The target is dTDP-4-dehydrorhamnose 3,5-epimerase from an Actinomycetes bacterium: MNQEHSRMKIKPGPIEGTHVWQMPHFQDVRGSLKKAYVAGESGSFPVPFQMFEHFFTYSKKNVFRGVHFQGDPHGVSKIVSIVQGKATDFLLDFREDSATYGNLKIQGMNSENPVSIYIPIGVAHGYIALENETIMSYKFDGFFCANCDGGISGEVINDYLPIDFAATIRSERDMNLQRVDSFKYETSCKR

The starting binder is a 123-residue nanobody: QVKLEESGGGSVQAGGSLRLSCAASGHISGIINMGWFRQVPGKEREGVARIANVLKAPWYADSVRDRFTISQDNAKNTVYLQMNSLKLEDTAIYYCTLLRPGEDNPYEEEIVWGQGTQVTVSS

The predicted pose of the binder on its target:
Amino acid sequence: MNQEHSRMKIKPGPIEGTHVWQMPHFQDVRGSLKKAYVAGESGSFPVPFQMFEHFFTYSKKNVFRGVHFQGDPHGVSKIVSIVQGKATDFLLDFREDSATYGNLKIQGMNSENPVSIYIPIGVAHGYIALENETIMSYKFDGFFCANCDGGISGEVINDYLPIDFAATIRSERDMNLQRVDSFKYETSCKR
Amino acid sequence: QVKLEESGGGSVQAGGSLRLSCAASGHISGIINMGWFRQVPGKEREGVARIANVLKAPWYADSVRDRFTISQDNAKNTVYLQMNSLKLEDTAIYYCTLLRPGEDNPYEEEIVWGQGTQVTVSS
């Protein structure tokens, strides 16, 4: 039994309030088992998190999703995990009061060395799939709210992509996101 | 590799001004931020100011806020530090810094340091 991967060891990320860990995982002749979340371990999860939605994205190679956050009044934090395939994940800190405001973090995510990331409210997230059938898991600490959905065009991180941003496969929504130069978070949502 | 070339240091009387500049050259794609640290001999380096590349967001240490202004010329990958109302305690070696994804491991950040430029404030 490989004990090195049996425990969830959560470490602070470089963007304030983010956390990163390898999912506990086990391998044998049948394949593998990965634990996407383990509650109750002493010192295992450093912030309160109550999952309200859990969903997956299934992406072809070179699909780009993002860069998104869900802002107030219906802000959500999230846990993002790679289930299958290979991706580069991007975090961009939009919190003006943060010590890391404006910073970008790049995170490699690989199903053989599976990483999870905790992302607080106000940190934008996106990813590019590096393989076909890349599956990412999302746990939201709140419900999706289209009117609080924000984001900017992924063109700002073009220098960090393996292909030109213009050549990525994107949804209509992601093709129409605001440029960083003109971005202003505004919502019609009321509490 | 990345090279940082600093200029603009020197001596000035208290209340005066200096402008530091730092030009990055070489393998300069992927910059997260650029900025300045300073060090008084025998003490640890401390952050002075930085500007994040993607959002163009400046940060300042409390000790220099409202006196120093950081700016950037994206066309040349050059950062400037305008230092006004200089005080005796601003005397230090000022190091330009550049934060980027690591060359060997792009998922771990690394800091590139300049050679430093002396700023001396006298009464």
């Amino acid at each position: 039994m490989n004990q090195e991967h049996s425990r969830m060891k959560i470490k602070p990320g470089p963007i304030e309030g983010t956390h990163v860990w390898q999912m506990p995982h086990f391998q044998d002749v049948r394949g593998s088992l990965k634990k996407a979340y383990v509650a109750g371990e002493s010192g295992s999860f450093p912030v309160p998190f109550q999952m309200f939605e859990h969903f997956f994205t299934y992406s072809k190679k070179n699909v780009f999703r993002g860069v998104h956050f869900q802002g107030d009044p219906h802000g959500v934090s999230k846990i993002v995990s790679i289930v299958q395939g290979k991706a580069t994940d991007f975090l961009l800190d939009f919190r003006e009061d943060s010590a890391t405001y404006g910073n970008l973090k790049i995170q490699g995510m690989n199903s053989e060395n599976p990483v999870s990331i905790y992302i607080p409210i106000g940190v934008a997230h996106g990813y590019i799939a590096l393989e076909n059938e890349t599956i990412m898991s999302y746990k939201f600490d709140g419900f999706f709210c289209a009117n609080c959905d924000g984001g900017i065009s992924g063109e700002v991180i073009n220098d960090y992509l393996p292909i030109d941003f213009a050549a990525t496969i994107r949804s209509e929504r992601d093709m129409n996101l605001q440029r960083v130069d003109s971005f202003k978070y505004e919502t019609s949502c009321k509490r | 590799q990345v090279k940082l070339e600093e200029s603009g240091g020197g001596s000035v009387q208290a209340g005066g001004s200096l402008r530091l500049s730092c030009a990055a050259s070489g393998h300069i794609s992927g910059i997260i931020n650029m900025g300045w640290f300073r060090q008084v001999p025998g003490k640890e380096r401390e952050g002075v100011a930085r500007i994040a590349n993607v959002l163009k967001a400046p940060w300042y240490a409390d000790s220099v806020r409202d006196r120093f202004t950081i700016s950037q010329d994206n066309a040349k990958n050059t950062v400037y530090l305008q230092m006004n109302s200089l005080k005796l305690e601003d005397t230090a070696i000022y190091y330009c810094t550049l934060l980027r994804p690591g060359e060997d491991n792009p998922y771990e950040e690394e800091i590139v340091w300049g050679q430093g430029t002396q700023v001396t404030v006298s009464s």

The site spans target strands around Leu92 and Gly102 to Gly108, nearby loops, and a helix carrying Val156 and Tyr160. Of the nanobody's binding loops, CDR1 meets target Asn103 and Tyr160, CDR2 covers a hydrophobic patch around target Leu92, and CDR3 runs along target Lys105 to Gly108. Numbering is sequential along each chain, not by an antibody scheme. All structures and effects on binding here are computed rather than measured.

## Round 1: I32A

I32A is likely a large setback. Binder Ile32, in CDR1, rests against target Asn103, and with alanine there the nanobody cannot be placed reliably. The larger side chain probably supplies packing that a methyl group cannot.

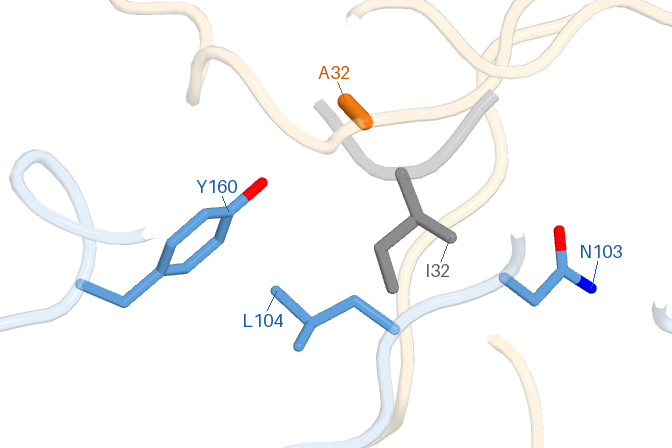
I32A laid onto the earlier design's pose, with the old side chain gray, the new one orange, and target Asn103, Leu104 and Tyr160 blue. Here and below, any dashes link polar atoms that lie close in one sampled model; only those that persist from model to model count as bonds in the text.

## Round 2: A57Y

The A57Y variant looks like a worse binder than the starting design in the prediction. Binder Ala57, in CDR2, lies against target Tyr101. The variant has no dependable pose, perhaps because a phenol ring needs more room than this spot offers.

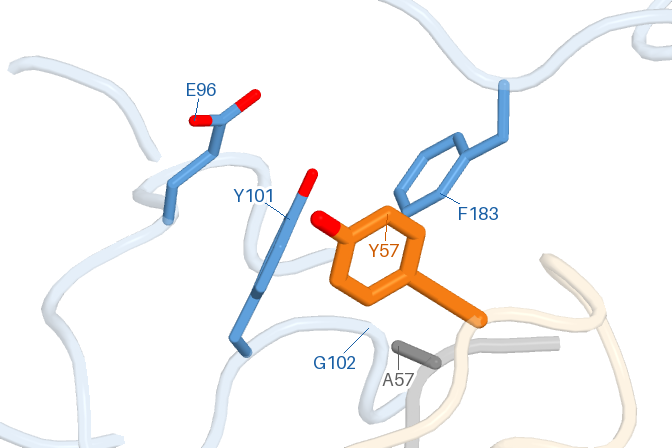
A57Y with target Glu96, Tyr101, Gly102 and Phe183.

## Round 3: N33L and A52Q

With N33L and A52Q, the complex is predicted to hold together far less tightly than the starting one. Binder Asn33 grazes target Asn103, while binder Ala52 sits against target Gly102. The mutant's placement is uncertain. Glutamine may crowd the close approach to that strand, but either mutation could be responsible.

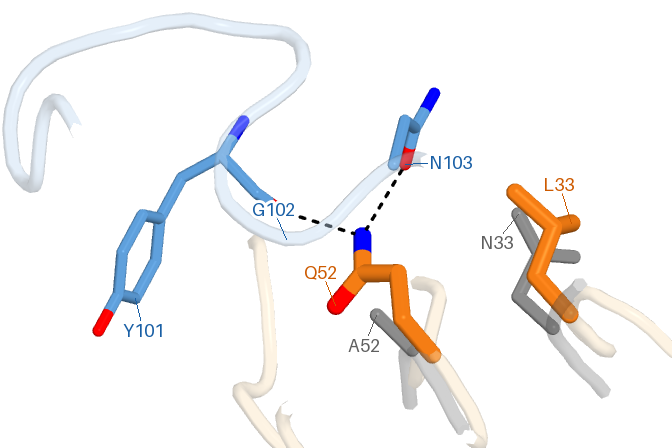
A52Q and N33L with target Tyr101, Gly102 and Asn103.

## Round 4: G30R

In the G30R variant, predicted binding is much stronger, making this the best design so far. Binder Gly30 hardly reaches target Tyr160, whereas arginine lies against it. A long side chain plausibly covers aromatic surface that glycine leaves bare. Elsewhere, binder Tyr107 gains a hydrogen bond to target Thr88.

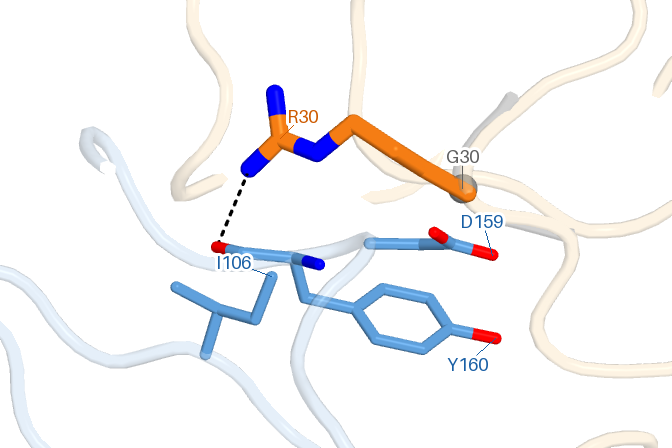
G30R with target Ile106, Asp159 and Tyr160.

## Round 5: R30I and L55T

Combining R30I and L55T is likely a large setback from the best design so far. Binder Arg30 covers target Tyr160, and binder Leu55 nestles among target Leu92, Phe94 and Gly102. No trustworthy pose emerges after the change. Shorter, more polar threonine seems ill suited to that greasy patch, though losing arginine may also matter.

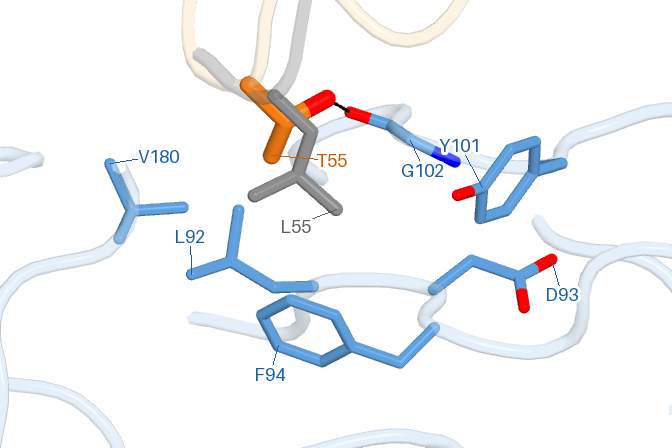
L55T with target Leu92, Phe94, Tyr101 and Gly102.

## Round 6: A52S and K56R

The variant with A52S and K56R looks like a better binder in the prediction, and both mutations are carried forward. Binder Ser52 keeps alanine's contact with target Gly102 and adds a hydrogen bond to its backbone. Binder Lys56 has no steady partner, but arginine reaches target Val180 and forms a salt bridge with Asp181. Either new polar link could explain the gain.

Binder Ile32 also picks up target Leu104 and Tyr160, and binder Leu55 picks up target Tyr101. Meanwhile, binder Asn53 loses a hydrogen bond to target Tyr160, and binder Val54 leaves target Ile157.

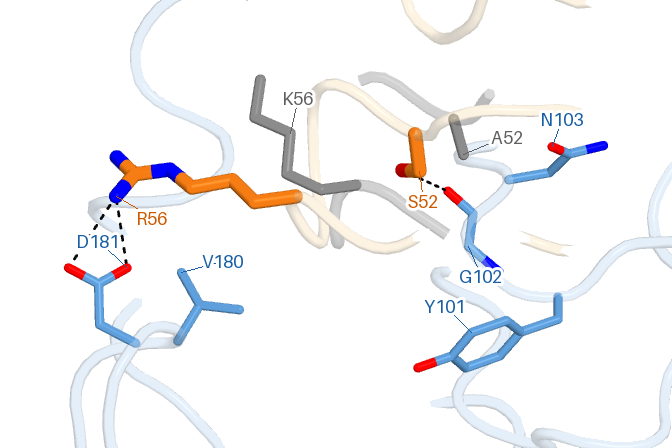
A52S and K56R with target Gly102, Val180 and Asp181.

## Round 7: I32P and P106G

With I32P and P106G, the complex is expected to be far less tight than with the best design so far. Binder Ile32 touches target Asn103, Leu104 and Tyr160, while binder Pro106 only brushes target Ile106. The variant cannot be positioned with confidence. Adding proline could distort CDR1, and replacing it with glycine could loosen CDR3.

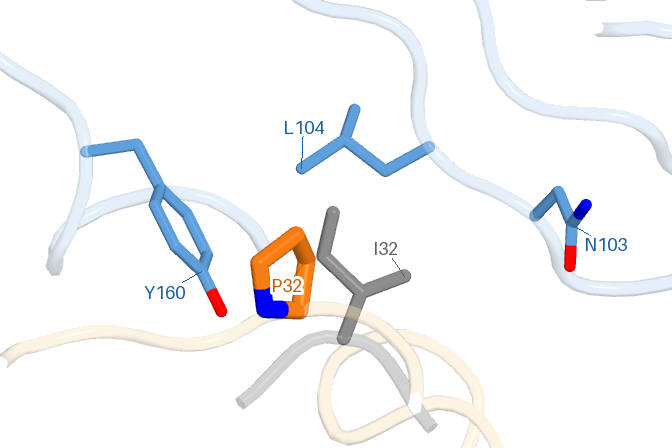
I32P with target Asn103, Leu104 and Tyr160.

## Round 8: N53M and P106L

With N53M and P106L, modelled binding is stronger, and this becomes the best design so far. Neither asparagine nor methionine at binder position 53 makes a lasting target contact. Binder Leu106, however, settles against target Ile106, which proline only skims. That hydrophobic pairing is a plausible explanation, but neither mutation is tested alone.

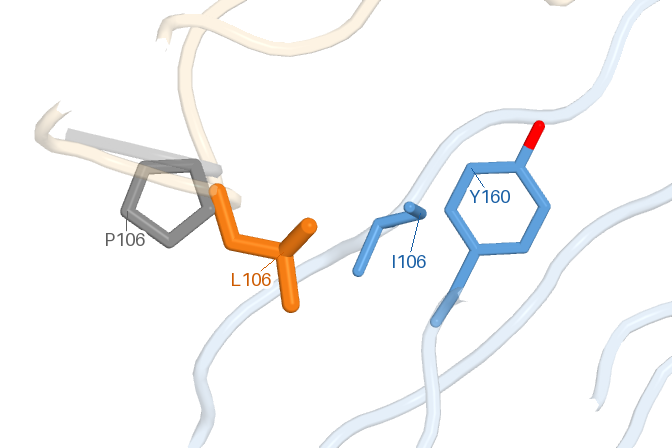
P106L with target Ile106 and Tyr160.

## Round 9: N33A

N33A is likely a wash and is not kept. Binder Asn33 by now hydrogen-bonds to target Asn103, which alanine scarcely touches. Other contacts may compensate: binder Arg50 gains a hydrogen bond to that asparagine, binder Leu99 leans against it, and binder Glu109 meets target Lys105.

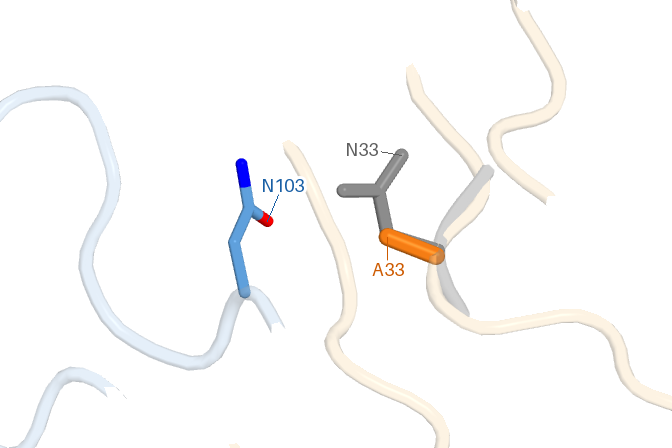
N33A with target Asn103.

## Round 10: I32K and L55W

The variant with I32K and L55W looks like a worse binder in the model than the best design so far. Binder Lys32 keeps target Tyr160 but trades Asn103 and Leu104 for Ile106. Binder Trp55 stays on the hydrophobic patch, losing target Tyr101 and reaching Asp93 and Val180.

Some contacts form elsewhere, but binder Asn33 loses its hydrogen bond, Arg56 its salt bridge, and Val54 its contact with target Leu92. The bulky ring may displace its neighbours, or lysine's charge may sit poorly in a largely nonpolar spot.

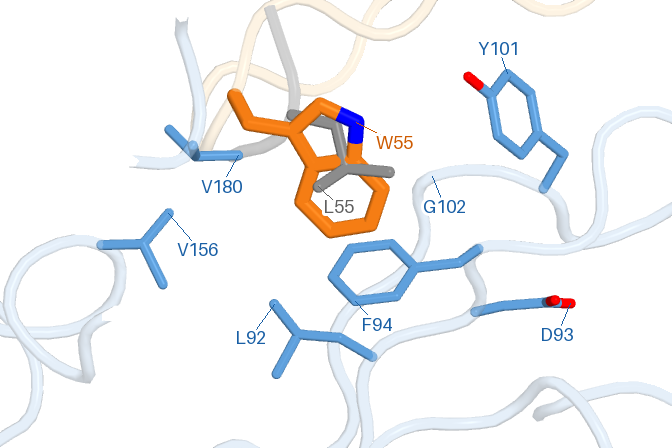
L55W with target Leu92, Asp93, Phe94, Tyr101 and Val180.

## Round 11: R30K and L106F

With R30K and L106F, the complex is predicted to be about as tight as before, so neither is kept. Like arginine, binder Lys30 lies on target Tyr160 and hydrogen-bonds to the backbone of Asp159, suggesting that either long, positive side chain serves. Binder Phe106 retains target Ile106 and adds Tyr160. Binder Glu109 trades target Pro14 for a salt bridge with Lys105, and binder Ile32 loses target Asn103.

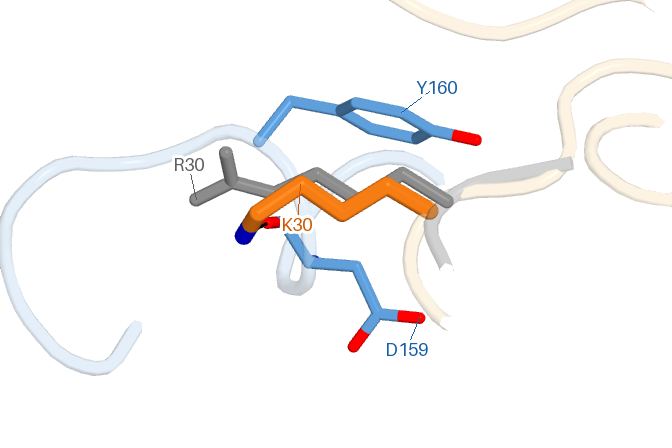
R30K with target Asp159 and Tyr160.

## Round 12: L55P and A57Y

Pairing L55P with A57Y is likely a large setback. Binder Leu55 fills the hydrophobic patch and shares target Tyr101 with binder Ala57. The mutant yields no reliable arrangement. A57Y is already unfavorable alone in round 2, and proline probably compounds the harm by removing leucine's reach and constraining CDR2.

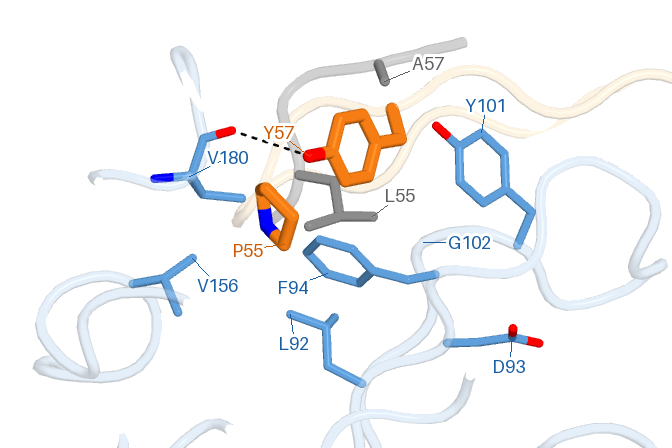
L55P and A57Y with target Leu92, Phe94, Tyr101 and Gly102.

## Round 13: R50Y and L99Y

The variant with R50Y and L99Y looks like neither a better nor a worse binder in the prediction, and is set aside. Binder Arg50 hydrogen-bonds to the backbone of target Ala99; tyrosine does too, adding the backbone of target Tyr101. Binder Leu99 grazes target Asn103, whereas tyrosine meets target Pro12 and Gly13, and binder Phe37 gains contacts nearby.

Losses may offset these gains: binder Ala57 leaves target Tyr101, and the backbone of binder Tyr107 no longer bonds to target Lys105.

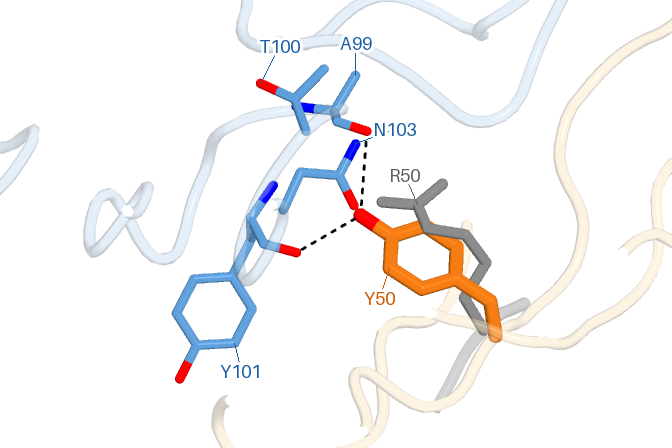
R50Y with target Ala99, Thr100, Tyr101 and Asn103.

## Round 14: S52G

In the S52G variant, computed binding is far weaker than in the best design so far. Glycine loses serine's hydrogen bond and most of its contact with target Gly102. Binder Leu55 also parts from target Tyr101, binder Arg56 from target Asp181, and binder Pro101 from target Ile106. Such wide effects from a single mutation suggest that serine helps seat the nanobody.

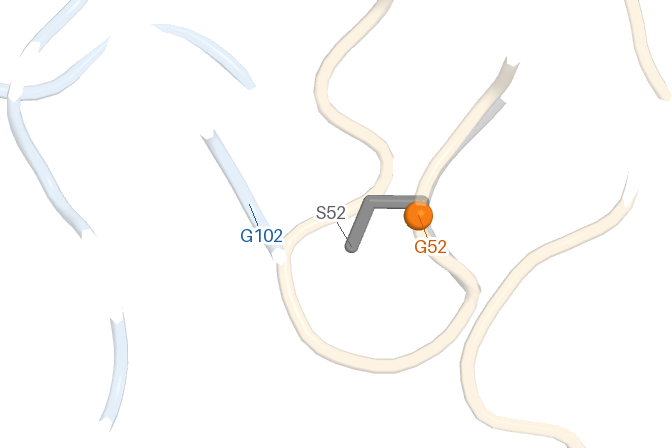
S52G with target Gly102.

## Round 15: R56K and Y107G

With R56K and Y107G, the complex is predicted to hold less tightly. Binder Lys56 gives up arginine's contacts with target Val180 and Asp181. Binder Tyr107 spans target Thr88 and Ile106 to Gly108, while glycine merely brushes target Lys105. Despite new links, including a backbone hydrogen bond from binder Asn105 to target Gly108, binder Arg30 and Leu106 also lose contacts. The missing ring probably matters, but its share cannot be separated from arginine's.

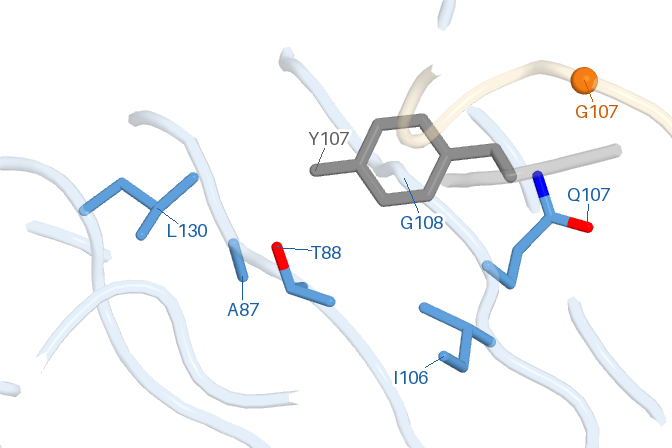
Y107G with target Thr88, Ile106, Gln107 and Gly108.

## Round 16: R30V and P58F

R30V together with P58F is likely a setback. Binder Val30 touches target Asp159 and Tyr160 but lacks the hydrogen bonds that Arg30 makes there. Binder position 58 stays at the fringe of target Tyr101 as either proline or phenylalanine. The lost bonds offer the clearer explanation, though removing proline could also alter the loop.

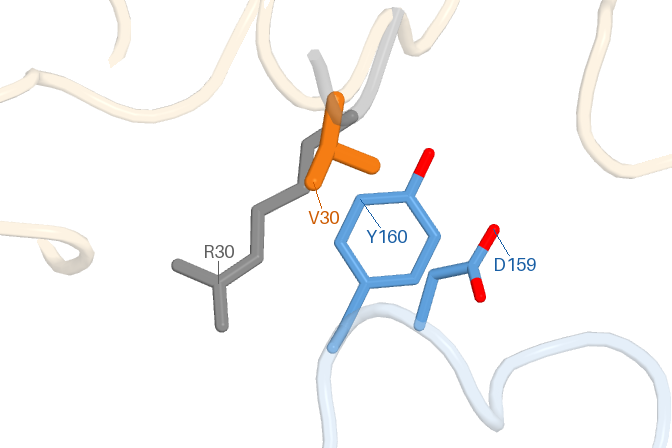
R30V with target Asp159 and Tyr160.

## Round 17: I31V

The I31V variant looks about level with the best design so far in predicted binding, and is not kept. Binder Ile31 now only skims target Tyr160, while valine bonds to it through its own backbone. Binder Arg56 loses its salt bridge with target Asp181, so either the changes balance or that bridge contributes little.

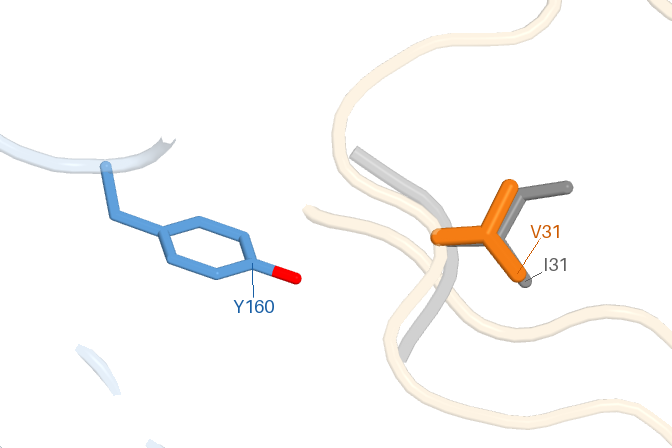
I31V with target Tyr160.

## The resulting design

The overall best design carries G30R, A52S, N53M, K56R and P106L. It is predicted to bind far better than the start, with a confidently modelled interface.

Its sequence is: QVKLEESGGGSVQAGGSLRLSCAASGHISRIINMGWFRQVPGKEREGVARISMVLRAPWYADSVRDRFTISQDNAKNTVYLQMNSLKLEDTAIYYCTLLRPGEDNLYEEEIVWGQGTQVTVSS

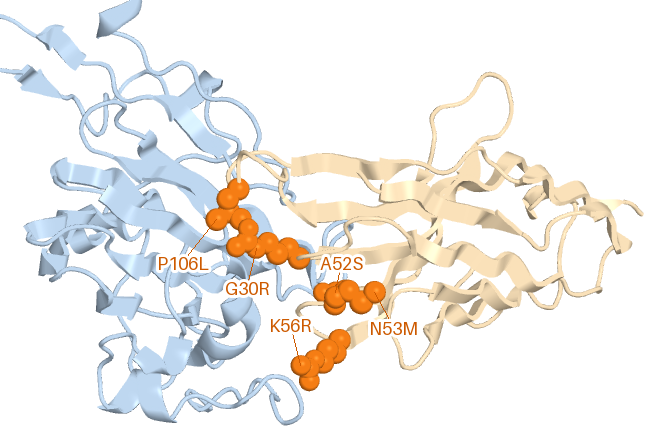
The whole final complex, with the target pale blue, the binder pale orange and side chains that differ from the start as orange spheres.

## What this target wants

In CDR1, the predictions favor a long, positive side chain at binder position 30, able to lie along target Tyr160 and bond to the backbone of Asp159. They also favor hydrophobic isoleucine at binder position 32, bridging the target's strand and helix. Binder positions 31 and 33 tolerate the smaller residues tried.

In CDR2, they favor small, hydrogen-bonding Ser52 against target Gly102, with aliphatic binder Val54 and Leu55 on the hydrophobic patch, although Val54 is never varied. Binder position 57 appears to need a small residue. Binder Arg56 can reach target Asp181, but its separate value is uncertain. In CDR3, the favored arrangement sets leucine or phenylalanine at binder position 106 against target Ile106, with binder Tyr107 lying across the strands.

The clearest changes to avoid are shrinking binder Ile32, removing the side chain of Ser52 and putting a bulky ring at position 57. Paired mutations also caution, less decisively, against branched residues at binder position 30, proline or lysine at 32, threonine, proline or tryptophan at 55, and glycine at 106 or 107.